Researcher: How does a binder cover greasy side chains interspersed with arginines and lysines, whose charges need water or a partner? That is the problem at this largely helical site on a PIN domain-containing protein from a Candidatus Lokiarchaeota archaeon.

The target is: MKLLIDTCTWLKLEMLNEDKLFDPLKIYDWMAIEITHQVLKELEYYNCKSIKEEKTKINPIENKRIYKNALGLNFDEADASILSFGRKSKSYIIVSEDGALLEYARINNFTALQLIDLFRIYFQKGLIESRKLYHLVKYLRKKKNITKRKRKEILEYREKSQLF

The starting nanobody is: QVQLVETGGGLVQAGGSLRLSCAASGNNISKYDGGWYRQAPGKQRELVAAILPTGVTIYADSVQGRFTISRDNAKNAVYLQMNSLTPEDTAVYFCNAFRLDDDDYDGPENYWGQGTQVTVSS

Modeller: All structures and outcomes here are computed, with no experimental test behind them. Numbering is sequential along each chain, not by antibody convention. Each mutant is built on and compared with the reference, the best design so far.

Researcher: Binder Asp33, in CDR1, forms a salt bridge with target Arg120, and Val56, in CDR2, rests on target Leu113. What about aspartate 33 to leucine with valine 56 to methionine?

Modeller: The mutant is far less likely to bind, by the model. No reliable pose emerges, and this pair cannot tell us which substitution is responsible.

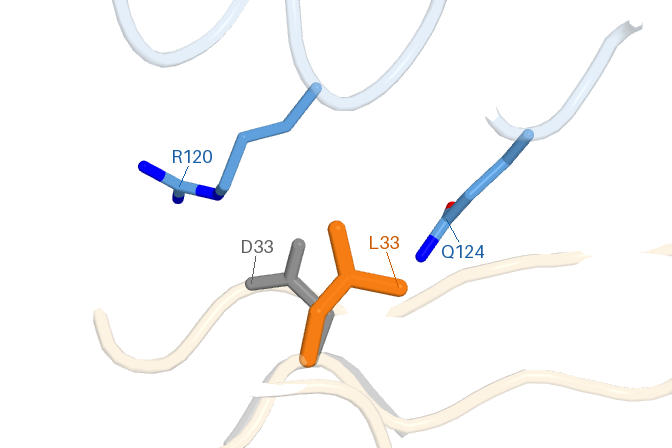
Aspartate 33 to leucine, with the old side chain gray, the new one orange, and target Arg120 and Gln124 blue. Only one of the repeated predictions is pictured each time, with dashes for its possible hydrogen bonds; a bond that most other predictions lack is treated as absent in the text.

Researcher: And aspartate 103 to serine, at a CDR3 position without a lasting target contact?

Modeller: Predicted binding is essentially unchanged. Serine finds no steady partner either, so the reference stays.

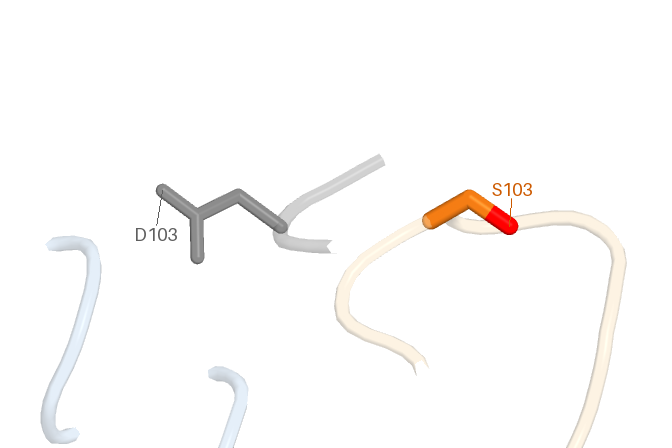
Aspartate 103 to serine, with no target residue near enough to draw.

Researcher: What does aspartate 33 to leucine do alone, replacing target Arg120's partner?

Modeller: The modelled interaction gets far weaker, again without a dependable pose. This substitution is damaging by itself, probably because leucine cannot balance arginine's charge.

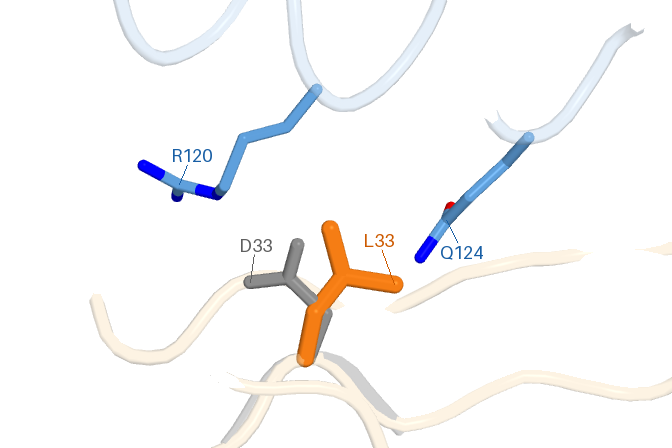
Aspartate 33 to leucine beside target Arg120 and Gln124.

Researcher: Suppose aspartate 33 to tryptophan comes with aspartate 106 to tryptophan, where CDR3 grazes target Tyr134?

Modeller: Binding becomes far less likely, by the model, and no pose is trustworthy. That fits a need for the salt bridge, though the second tryptophan may contribute.

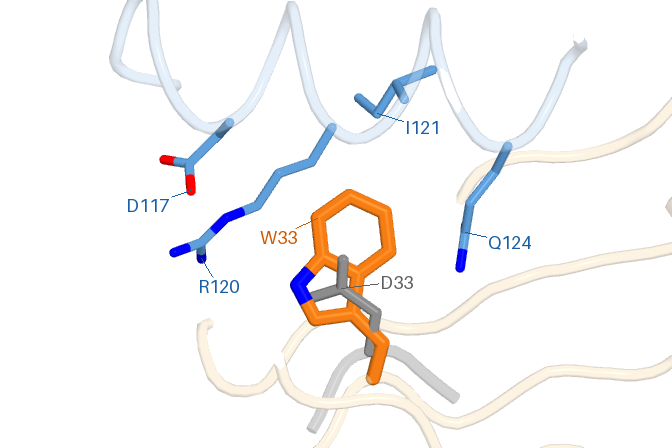
Aspartate 33 to tryptophan among target Asp117, Arg120, Ile121 and Gln124.

Researcher: In CDR3, Asp104 has no steady partner and Tyr105 brushes target Tyr134. What about aspartate 104 to serine plus tyrosine 105 to glutamate?

Modeller: The modelled interaction strengthens, making this the reference. Ser104 forms a backbone hydrogen bond to target Arg141, which Glu105 just reaches. Binder Asp103 gains a salt bridge with target Lys144, while binder Leu100 loses its packing against target Arg120. The loop may sit better, but neither substitution can take sole credit.

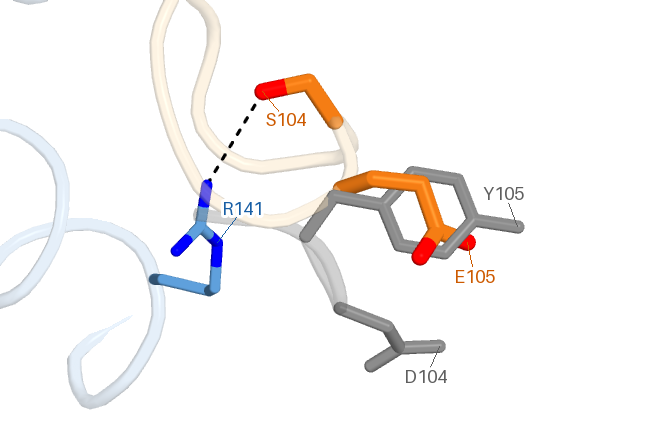
Aspartate 104 to serine and tyrosine 105 to glutamate near target Arg141.

Researcher: Pro53 in CDR2 only skims target Arg120. How does proline 53 to serine fare?

Modeller: It is less likely to bind, by the model. Serine skims the same arginine, but the pose moves, gaining some contacts with target Gln124 while losing bonds from binder Asp33, Asp102 and Asp103. Proline's rigid ring may hold the loop in shape.

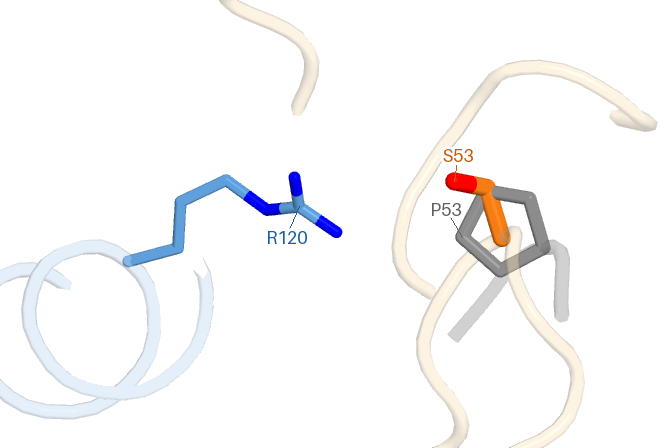
Proline 53 to serine beside target Arg120.

Researcher: Asp102 in CDR3 lies against target Arg141 and Lys144, with a backbone hydrogen bond to the arginine. What about aspartate 102 to glutamate?

Modeller: The model makes binding more likely, and this becomes the reference. Glu102 keeps the hydrogen bond and takes over the Lys144 salt bridge from binder Asp103, while binder Leu100 meets target Tyr134. The extra methylene plausibly offers more reach and packing surface.

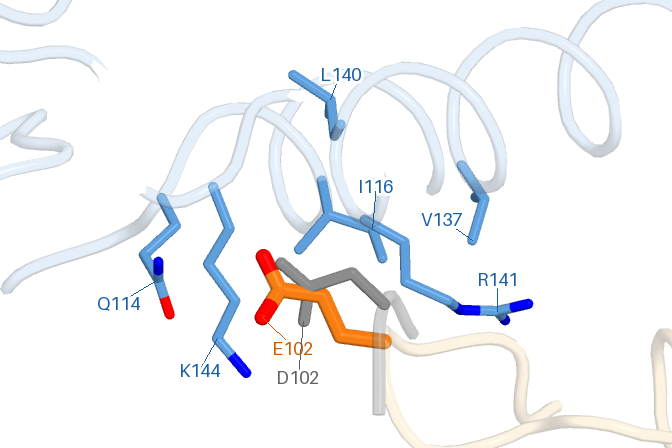
Aspartate 102 to glutamate near target Ile116, Arg141 and Lys144.

Researcher: And leucine 100 to proline, where CDR3 nestles against target Leu133, Tyr134 and Val137?

Modeller: The modelled interaction weakens sharply, leaving no credible pose. Proline probably covers less of that hydrophobic patch and may distort the backbone.

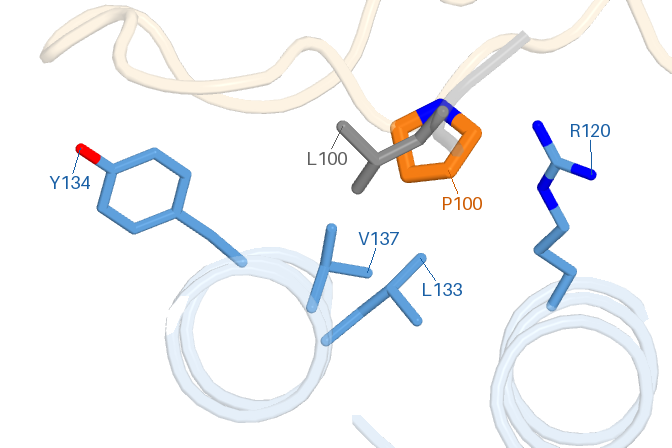
Leucine 100 to proline beside target Arg120, Leu133, Tyr134 and Val137.

Researcher: Asn110 in CDR3 makes no consistent contact. What follows from asparagine 110 to arginine?

Modeller: A stronger modelled interaction, and a new reference. Arg110 lies against target Phe123, suggesting that its length lets it reach the aromatic ring. Binder Tyr59 also gains a backbone hydrogen bond to target Lys125, and binder Leu100 trades packing against target Tyr134 for Arg120.

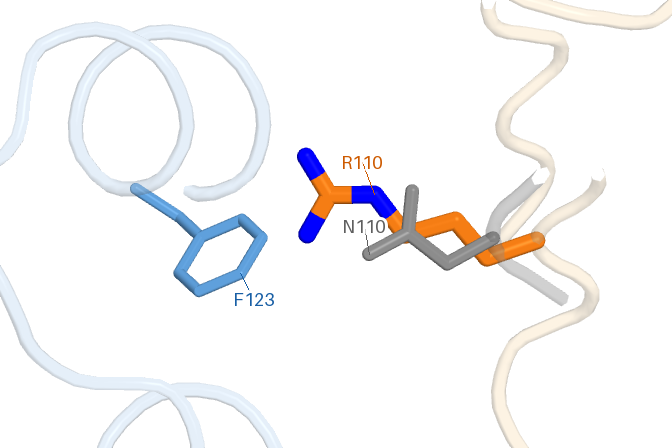
Asparagine 110 to arginine beside target Phe123.

Researcher: Asp101 in CDR3 lightly touches target Ile116, Val137 and Arg141. What about aspartate 101 to phenylalanine?

Modeller: This mutant is much less likely to bind, by the model. The ring finds no stable partner, and CDR2 loses contacts with target Ile93, Leu113 and Lys125, so the effect may be indirect.

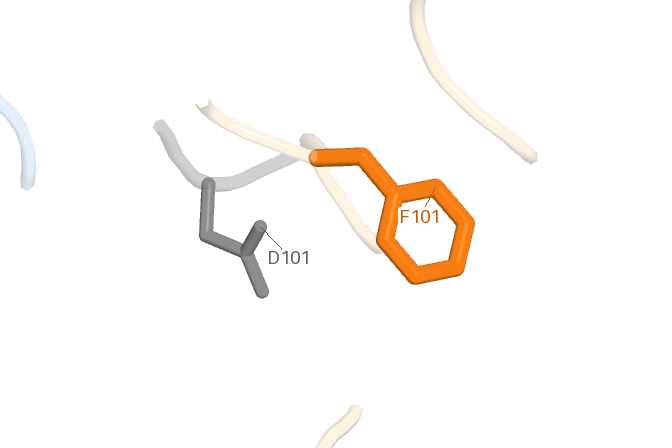
Aspartate 101 to phenylalanine, with no target residue within drawing distance.

Researcher: Binder Glu102 now leans on target Ile116 and Lys144, keeps its backbone bond to Arg141, and sits near the like charge of target Glu97. What does glutamate 102 to leucine do?

Modeller: Predicted binding holds about level, so the reference keeps glutamate. Leucine settles against target Ile116, Leu140 and Arg141. Hydrophobic packing and relief from repulsion may offset the lost polar contact.

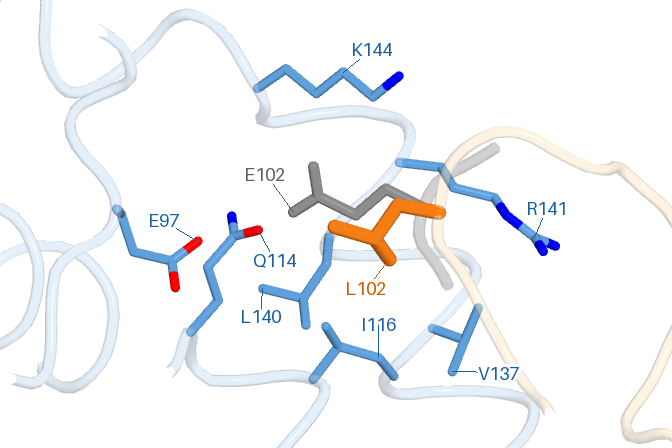
Glutamate 102 to leucine among target Glu97, Ile116, Leu140, Arg141 and Lys144.

Researcher: Consider tyrosine 59 to arginine with aspartate 101 to proline. The tyrosine's backbone bonds to target Lys125, while the aspartate has only its glancing contacts.

Modeller: The modelled interaction gets much weaker. Arg59 holds no steady contact, although Pro101 gains a backbone hydrogen bond to target Arg141. Binder Leu100 also loses its backbone bond to target Arg120. Either substitution could be unsettling the loops.

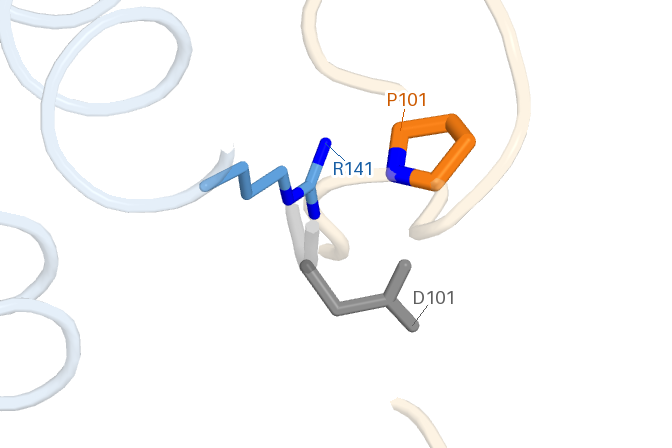
Aspartate 101 to proline near target Arg141.

Researcher: Ile58 in CDR2 sits against target Trp30, Ile121 and Lys125. How about isoleucine 58 to glutamate?

Modeller: By the model, binding is far less likely. Glutamate still meets Ile121 and forms a salt bridge with Lys125, but leaves Trp30 as the pose shifts. A charge pair apparently cannot replace the hydrophobic fit.

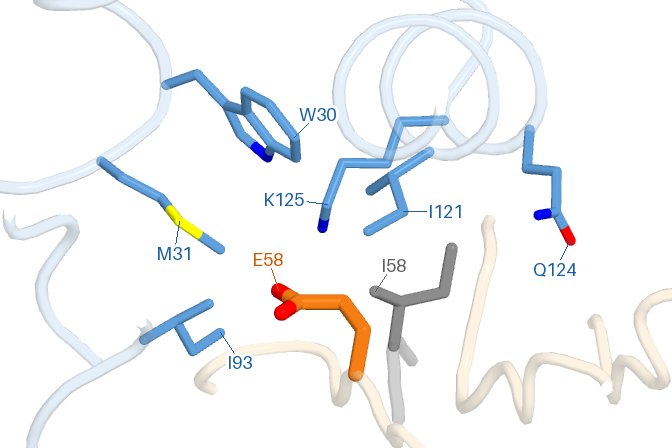
Isoleucine 58 to glutamate among target Trp30, Ile121 and Lys125.

Researcher: What about aspartate 101 to serine, putting a small residue where the binder grazes target Ile116, Val137 and Arg141?

Modeller: The modelled interaction weakens. Serine brushes only Arg141, and CDR2 loses the same contacts as with phenylalanine. Aspartate's own contacts don't explain this preference; perhaps it supports the shape of CDR3.

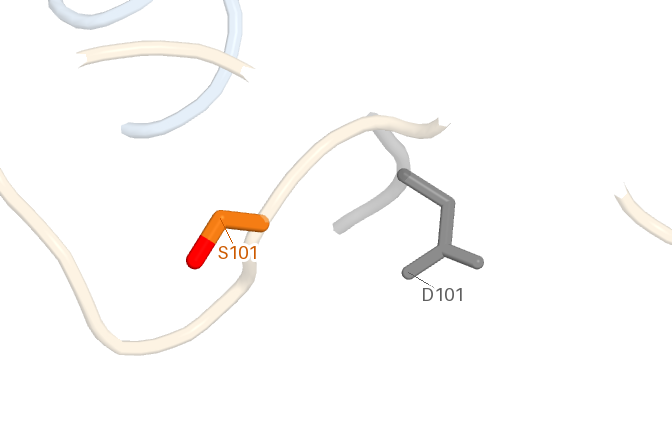
Aspartate 101 to serine, with no target residue close enough to show.

Researcher: And proline 53 to leucine, at that light contact with target Arg120?

Modeller: The predicted chance of binding falls steeply. Leucine still only skims the arginine, while the pose moves and contacts with target Ile93, Leu113 and Gln124 are lost. Both polar and greasy replacements shift the pose, suggesting that proline's geometry matters.

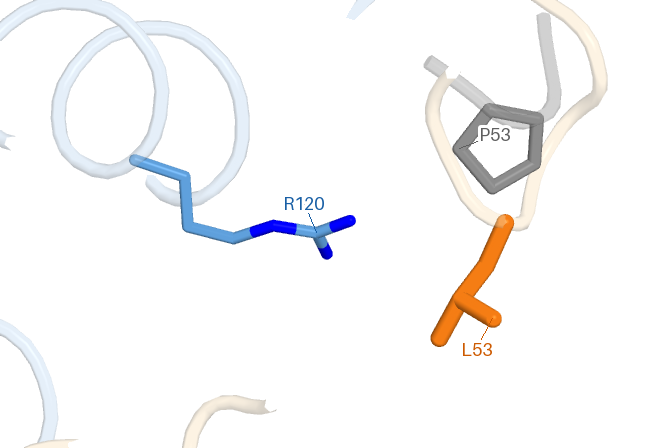
Proline 53 to leucine beside target Arg120.

Researcher: Which design comes out best?

Modeller: The one carrying aspartate 102 to glutamate, aspartate 104 to serine, tyrosine 105 to glutamate and asparagine 110 to arginine. It is far more likely to bind than the start, by the model, and its interface is predicted with confidence.

Its sequence is: QVQLVETGGGLVQAGGSLRLSCAASGNNISKYDGGWYRQAPGKQRELVAAILPTGVTIYADSVQGRFTISRDNAKNAVYLQMNSLTPEDTAVYFCNAFRLDEDSEDGPERYWGQGTQVTVSS

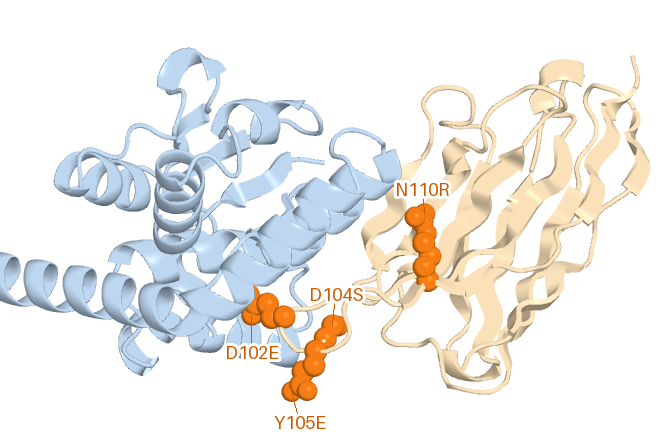
The final complex, with the target pale blue, the binder pale orange and the substituted side chains as orange spheres.

Researcher: What does this target want from a binder?

Modeller: The predictions favor an acidic anchor flanked by hydrophobic packing. Binder Asp33 pairs with target Arg120 and hydrogen-bonds to Gln124. On one side, binder Ile58 covers target Trp30 and Ile121. On the other, binder Leu100 covers target Leu133 and Val137, and binder Phe98, never substituted, meets target Phe123.

They also favor arginine at binder position 110, glutamate or leucine at 102, and CDR3 backbone hydrogen bonds to target Arg141. They argue against greasy replacements at binder position 33, glutamate at 58 and proline at 100, and for keeping Pro53 and Asp101, which appear to matter despite scarcely touching the target.